The target is a ketosteroid isomerase-like protein from Bacteroidota.

Target sequence: MTNKDLILAYFNCYEIGDRNRLQSLLDEDFQFSSPHDPMLTKEDYFRKCWPFHKKASAYHIDTFLEDKNSIFVIYTCTTDNENKFENAEYFQIENAKIKKVRVFYGTLNN

Starting minibinder sequence: GMTEEDRGKLEAARQQLAKYNPDSVPLLDSYAAQIERGELPIDRLSDKMPPLAGYTVFRAINDWEVENA

Predicted starting complex, target first:
């Protein structure tokens, strides 16, 4: 599985609600950060962030940039109410697992 | 009447919205009466908000649920 395949699988887990697969894609010491969350452990990530899969209808990767084990994406998410938003996310890969995610919020105009 | 649970969730959403998306607080307040009358489920409040504010509201309610489980 390529790093790109891993990142696509990460977003697909949100689209289809596959929690068990998402757990297998993330390192045991997975760390998450965002503007709302300075640092979450894997357990807190699943408690606080994962529930958003209920609202996320589709993800589209607009930009994919990879340098070794560091990946940056810009994506558009369509929510179940037809709203759209754009974020940038950094992924750090280690041992074929996602070790770290760092989210930067974007803005979409209507 | 609004349940104690719904009141707690609405207050949590308002507090987080005031912090991260303050311009959307009047919009949230405009829906509070609908929630109280049972016309809008609290779980659909985030759907009524602009995208980023909607996420803030969704997270506030979910975090409240995690904390009060």
């Amino acid at each position: 599985m390529t790093n790109k395949d891993l990142i696509l699988a990460y977003f697909n887990c949100y689209e289809i609600g596959d929690r068990n697969r998402l757990q297998s894609l993330l390192d045991e010491d997975f760390q998450f950060s965002s503007p709302h969350d300075p640092m979450l452990t894997k357990e807190d990530y699943f408690r606080k962030c994962w529930p958003f899969h209920k609202k996320a209808s589709a993800y589209h990767i607009d930009t994919f940039l990879e340098d070794k084990n560091s990946i940056f994406v810009i994506y558009t998410c369509t929510t179940d109410n037809e709203n759209k938003f754009e974020n940038a996310e950094y992924f750090q890969i280690e041992n074929a697992k996602i070790k770290k995610v760092r989210v930067f919020y974007g803005t979409l105009n209507n | 009447g609004m349940t104690e649970e719904d009141r707690g969730k609405l207050e949590a959403a308002r507090q987080q919205l005031a912090k991260y998306n303050p311009d959307s607080v009047p919009l949230l307040d405009s829906y509070a009466a609908q929630i109280e009358r049972g016309e809008l489920p609290i779980d659909r409040l985030s759907d009524k908000m602009p995208p980023l504010a909607g996420y803030t509201v969704f997270r506030a309610i979910n975090d409240w649920e995690v904390e009060n489980a």

Every structure and every binding outcome described here is computed rather than measured.

The starting binder is our baseline, the design to beat. Its L52, in helix 4, rests against target Y105. Is L52→R likely to be harmful to binding?

Prediction: No, likely beneficial. The arginine keeps the contact with target Y105, adds F85 and N109, and hydrogen-bonds to N87 and the backbone of E86. Its long stem and polar tip probably suit a patch where aromatic rings lie beside hydrogen-bond acceptors. R52 joins the baseline.

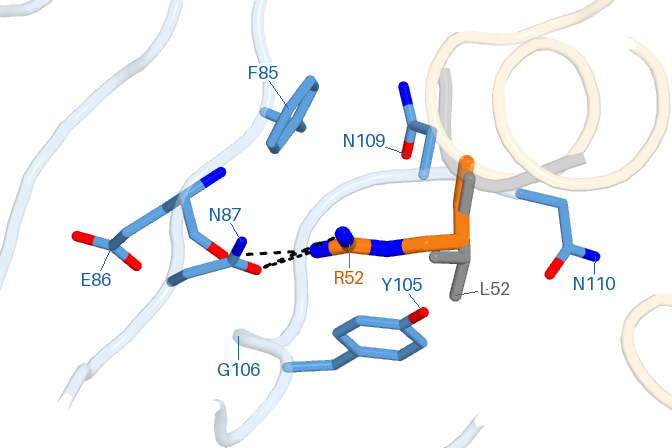
L52→R, with the old side chain in gray, the new one in orange, and target residues including F85, E86, N87 and Y105 in blue. In every panel, a dashed line is a polar contact in that particular model; the text follows the consensus of the predictions, so the two can differ.

Binder F58, also in helix 4, lies against target P51, F52 and K55. Can F58→Y be regarded as beneficial for engaging the target?

Prediction: No, it is detrimental. The tyrosine keeps those neighbours and even hydrogen-bonds to the backbone of target P51, so the contacts do not explain the loss. Perhaps taking the hydroxyl out of water costs more than the bond returns. F58 stays.

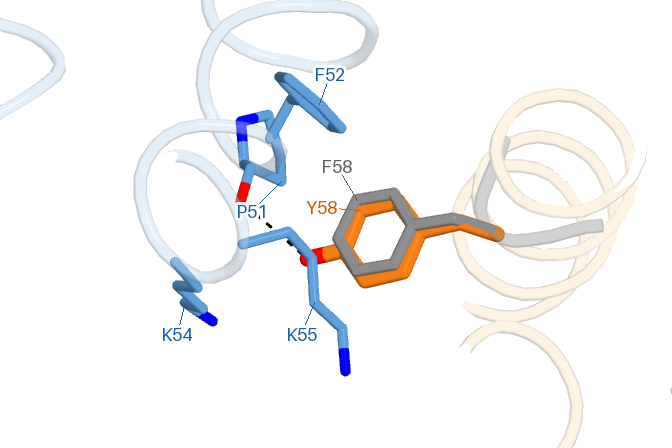
F58→Y beside target P51, F52, K54 and K55.

Binder Y20, in helix 1, touches target H36, while S24, in helix 2, has no lasting target contact. Suppose we introduce Y20→S and S24→L together. What happens to binding?

Prediction: Binding stays about the same. Neither new residue holds a target contact. Elsewhere, the binder gains contacts with target K55 and N81 and loses others with N83 and K84. The Y20 ring may be dispensable, or the changes may offset each other. Neither mutation is kept.

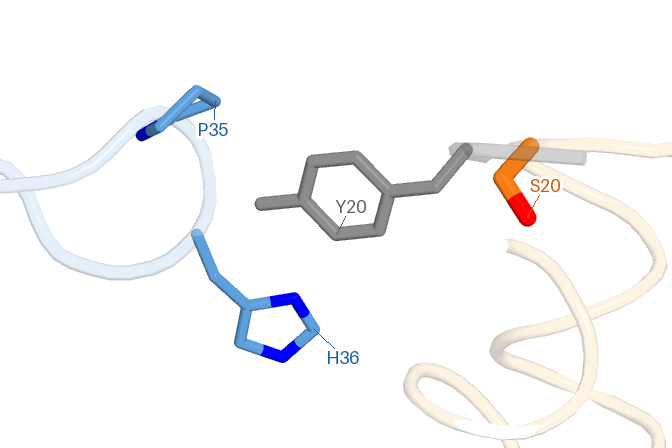
Y20→S with target P35 and H36.

In helix 4, binder P51 sits against target N83 and K84, and binder F58 against target P51, F52 and K55. Is combining P51→G with F58→R likely to harm binding?

Prediction: Yes, likely very harmful. This design cannot be placed reliably on the target. Glycine may loosen the start of the helix, and arginine puts a charge where an aromatic ring was packed, but we cannot divide the blame between them. The baseline stands.

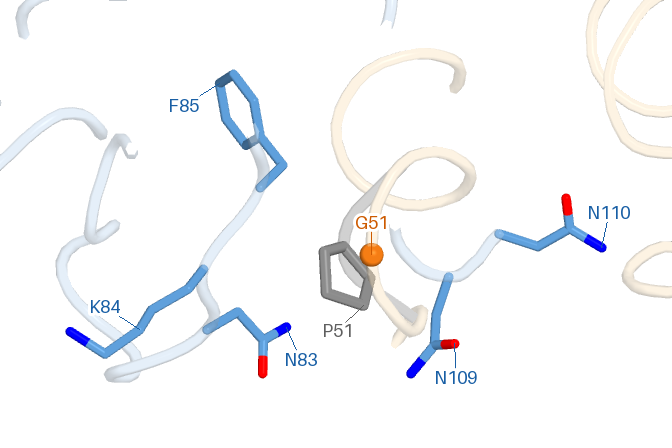
P51→G, with the variant laid onto the earlier design's pose, near target N83, K84 and F85.

Consider binder F58 alone, with its ring against target P51, F52 and K55. Can F58→D be regarded as beneficial?

Prediction: No, it is strongly detrimental. The aspartate only grazes target K55, and binder M49 loses its backbone hydrogen bond to target N83. A nearby lysine apparently cannot compensate for the lost nonpolar packing. We keep F58.

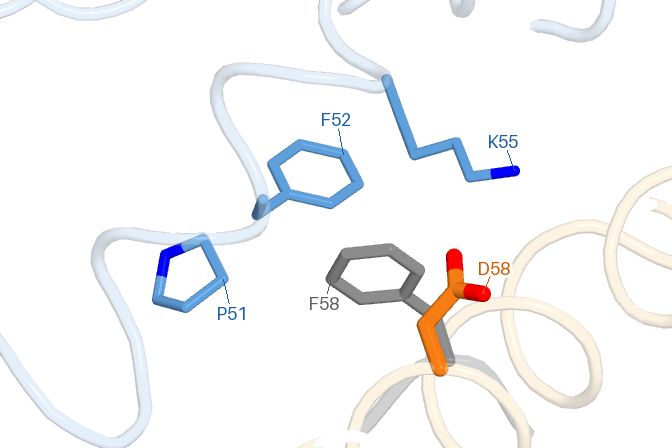
F58→D beside target P51, F52 and K55.

Binder Q16, in helix 1, makes no persistent contact with the target. If we introduce Q16→H, what happens to binding?

Prediction: Binding increases. The histidine makes no persistent contact either, so the contacts leave this gain unexplained. An indirect effect on how helix 1 sits is possible. H16 is carried forward.

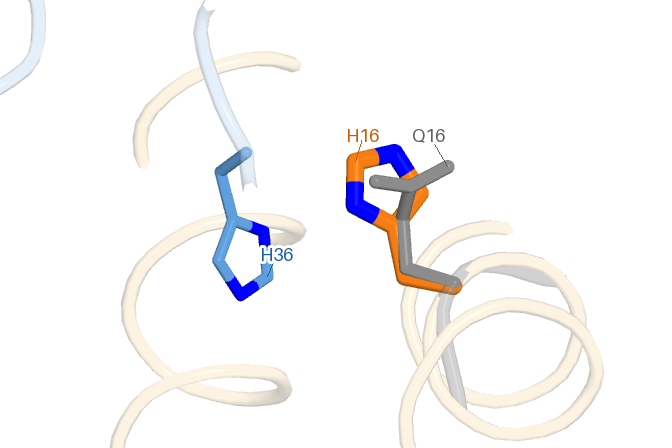
Q16→H with target H36.

Binder T56, in helix 4, nestles against target H36. Is T56→L likely to be harmful to binding?

Prediction: Yes, likely very harmful. Although larger, the leucine hardly meets H36. Binder Y55 also loses its contact with that histidine, and binder R52 comes away from target F85. The site seems to lack room for the extra bulk, which may unsettle the neighbours. T56 remains.

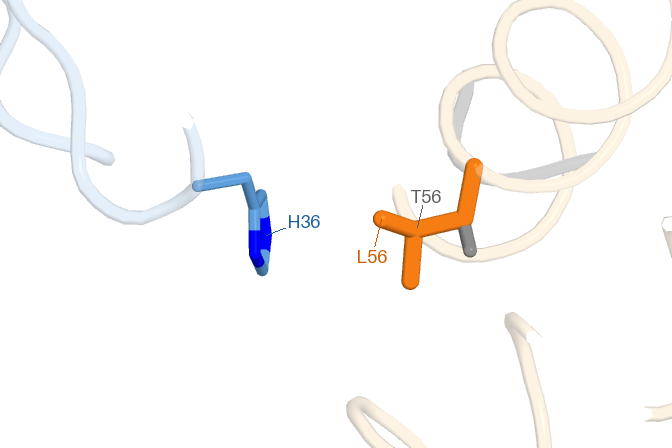
T56→L next to target H36.

Binder R52 now lies against target F85, Y105 and N110, and hydrogen-bonds to N87 and the backbones of E86 and N110. Can R52→P be counted as a benefit to binding?

Prediction: No, it is strongly detrimental. The proline holds no target contact, and binder M49 and P51 lose their links to target N83 and K84, respectively. Proline has neither arginine's reach nor its hydrogen-bond donors, which probably accounts for the loss. The baseline is unchanged.

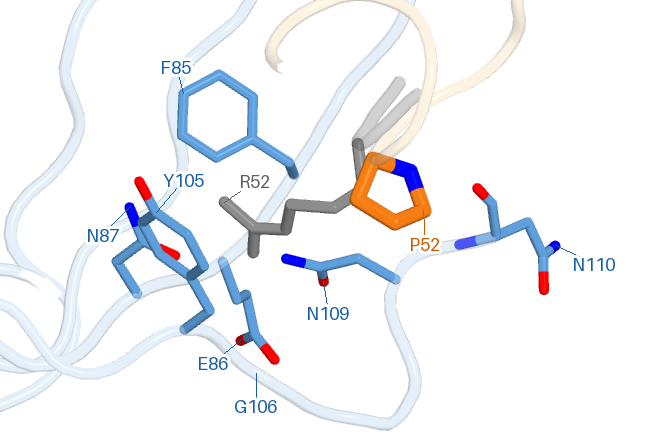
R52→P among target F85, E86, N87, Y105 and N110.

Take the same binder R52, with its aromatic neighbours and its hydrogen bonds to target E86, N87 and N110. If we restore the starting residue with R52→L, what happens to binding?

Prediction: Binding decreases sharply. Leucine touches target Y105 and N109 but forms none of those hydrogen bonds. Binder P51 also loses its packing with target K84, as does binder T56 with target H36. Together with the opposite mutation, this suggests that nonpolar contact alone leaves much of this patch unused. R52 stays.

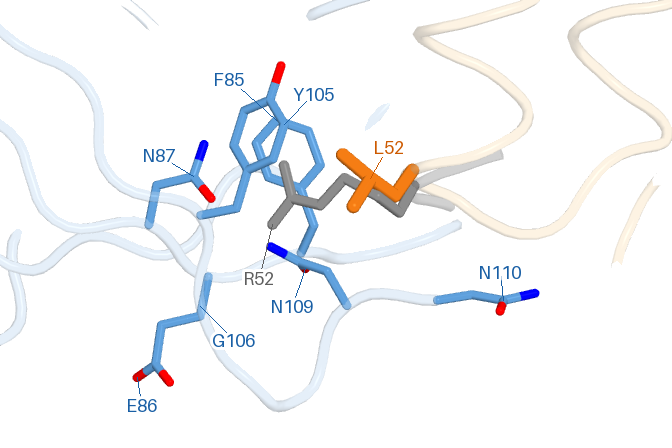
R52→L among target F85, E86, N87, Y105 and N109.

Binder D47, in helix 3, forms a salt bridge with target K55 and a backbone hydrogen bond to N81, but sits near the like charge of target D80. Is D47→Y likely to harm binding?

Prediction: Yes, likely very harmful. The tyrosine hydrogen-bonds to target K55 and D80 and lies against both, as well as N81. Yet the salt bridge is gone, as is the bond from binder M49 to target N83. Those interactions seem to be worth more than added packing and relief from repulsion. We keep D47.

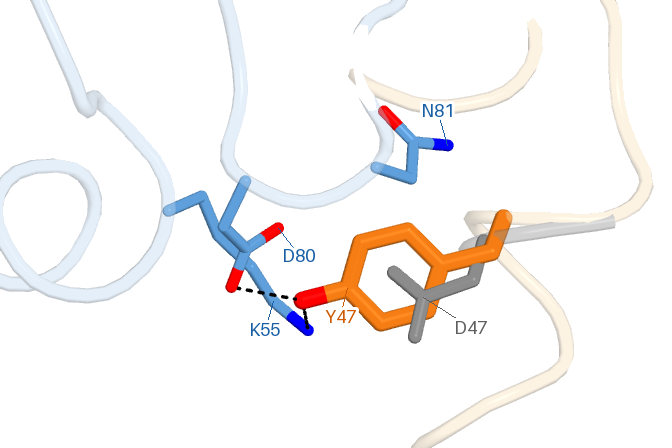
D47→Y with target K55, D80 and N81.

Binder Y55, in helix 4, leans on target H36 and F52. Can Y55→P be regarded as beneficial for engaging the target?

Prediction: No, it is strongly detrimental. No dependable bound arrangement emerges, so there are no new contacts to read. Proline removes the aromatic ring and a backbone hydrogen-bond donor within the helix, and either loss could be responsible. Y55 is retained.

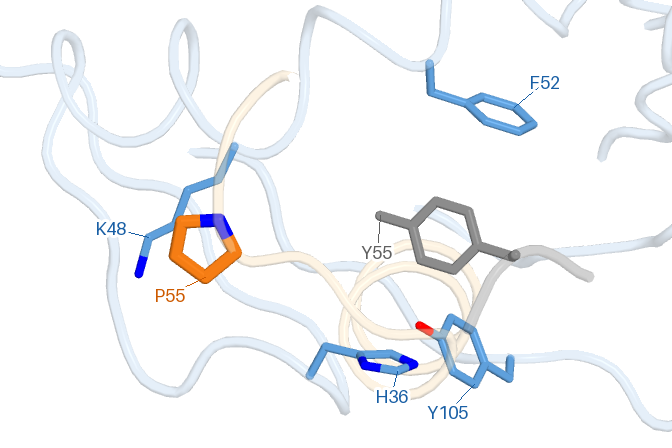
Y55→P, with the variant laid onto the earlier design's pose, near target H36, K48, F52 and Y105.

Return to binder T56 and its contact with target H36. Suppose we introduce T56→P. What happens to binding?

Prediction: Binding decreases sharply. The proline still touches target H36, and binder H16 now packs and hydrogen-bonds there too. However, binder R52 loses target F85, and binder R59 loses its hydrogen bond to the backbone of target K48. Losses a turn away on either side suggest that proline distorts helix 4. The baseline keeps T56.

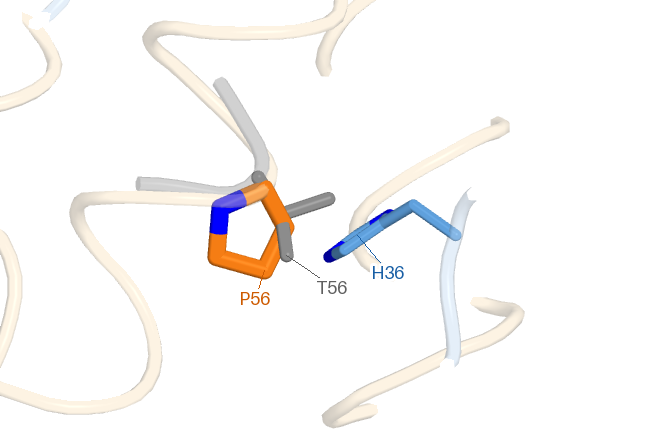
T56→P next to target H36.

Binder Y20, in helix 1, contacts target H36, and binder V66, near the end of helix 4, contacts target R47. Is combining Y20→H with V66→D likely to be harmful?

Prediction: No, likely beneficial. H20 stays against target H36, while D66 only brushes target R47. Binder T56 trades packing for a hydrogen bond with H36, and binder R59 loses its bond to the backbone of target K48. An acid near R47 may offer some electrostatic attraction, but neither mutation is tested alone, so neither can take the credit. Both enter the baseline.

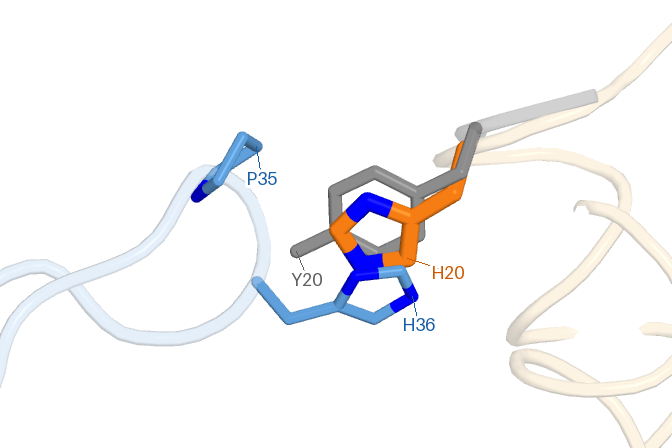
Y20→H with target P35 and H36.

Binder R59, in helix 4, forms a salt bridge with target D37 and lies along target K48 despite their like charges. Can R59→Q be regarded as beneficial?

Prediction: No, it is strongly detrimental. The binder's position on the target becomes uncertain. Glutamine is shorter and neutral, so it removes the repulsion and the salt bridge together, and the bridge probably matters much more. R59 stays.

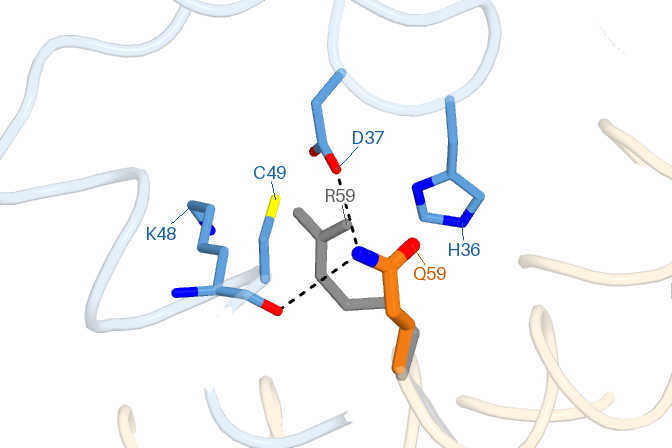
R59→Q with target H36, D37, K48 and C49.

Binder N21, in the loop after helix 1, has no regular partner on the target. If we introduce N21→Y, what happens to binding?

Prediction: Binding increases. The tyrosine only skims target Y105, but binder R59 gains packing with target H36 and recovers its hydrogen bond to the K48 backbone. Meanwhile, target H36 loses its packing with binder H20 and its hydrogen bond with T56, and binder P51 leaves target K84. The binder may settle a little differently, though these mixed changes give no clear explanation. Y21 is carried forward.

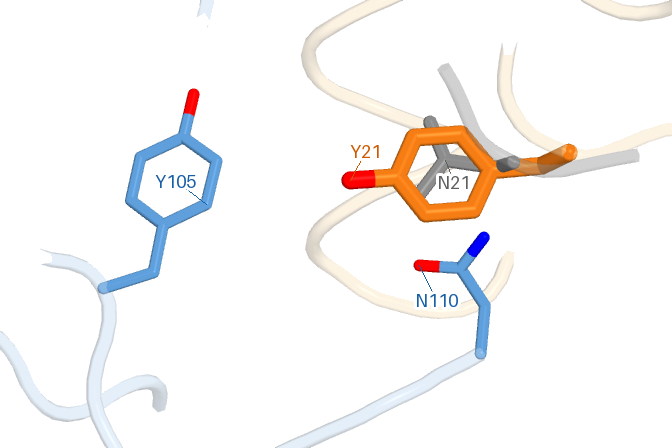
N21→Y with target Y105 and N110.

Binder P50, in the loop leading into helix 4, makes only glancing contact with target N110. Is P50→L likely to be harmful to binding?

Prediction: Yes, likely very harmful. The leucine packs more fully against target N110, and target H36 regains its hydrogen bond with binder T56 while losing its packing with R59. These contacts hardly explain so large a drop. Proline's rigidity may be what holds the loop in shape. We keep P50.

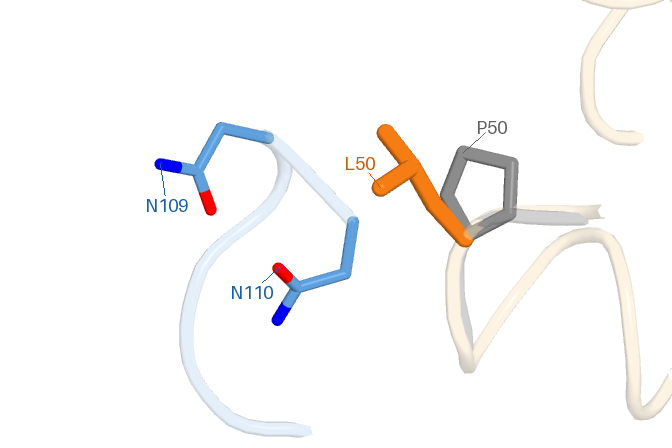
P50→L beside target N109 and N110.

Binder S46, in helix 3, lightly touches target K55. Can S46→P be regarded as beneficial for engaging the target?

Prediction: No, it is detrimental. The proline has no lasting target contact. Binder R44 moves away from the like charge of target K55 and binder T56 hydrogen-bonds to target H36, but R59 loses its packing on that histidine. Proline may disturb helix 3 just beside binder D47. The baseline stands.

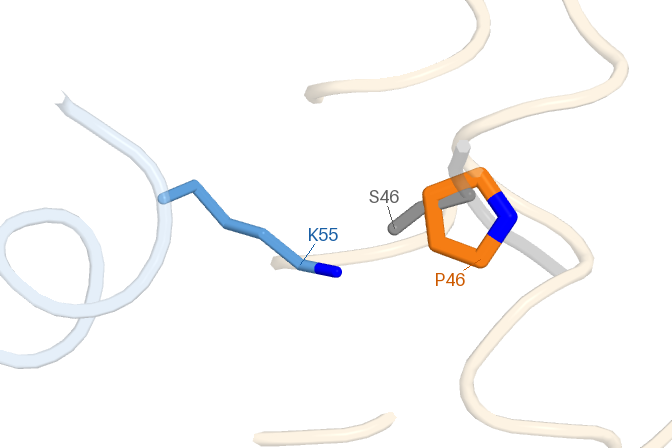
S46→P with target K55.

The best design overall carries Q16→H, Y20→H, N21→Y, L52→R and V66→D. It is predicted to bind far better than the starting design, and its interface is modelled with confidence.

Final sequence: GMTEEDRGKLEAARQHLAKHYPDSVPLLDSYAAQIERGELPIDRLSDKMPPRAGYTVFRAINDWEDENA

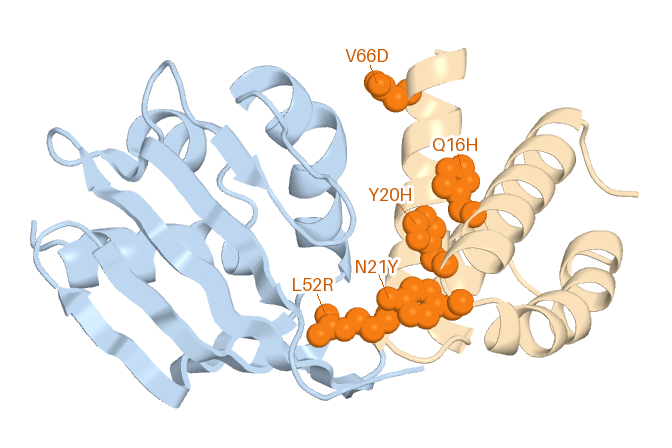
The whole final complex, with the target in pale blue, the binder in pale orange, and the side chains that differ from the start as orange spheres.

So what does this target want from a binder? The predictions favor an interface carried mainly by helix 4. At binder position 52 they favor arginine, which packs against target F85 and Y105 while hydrogen-bonding to E86 and N87. They favor aromatic rings at 55 and 58, with tyrosine against target H36 and F52, and phenylalanine against target P51, F52 and K55. A compact threonine suits position 56, beside target H36.

Around these, the predictions favor complementary charges: binder R59 with target D37, and binder D47 with target K55. The final model also pairs binder D63 with target K48 and binder D66 with target R47, though neither pairing is tested alone. Binder H16 and Y21 are favored despite little direct contact, and H20 is supported only together with D66.

The predictions argue against removing the charge at binder position 47 or 59, placing leucine at 52 or 56, or putting tyrosine or aspartate at 58. They also favor keeping the loop proline at 50 and avoiding new prolines at the helical positions 46, 52, 55 and 56.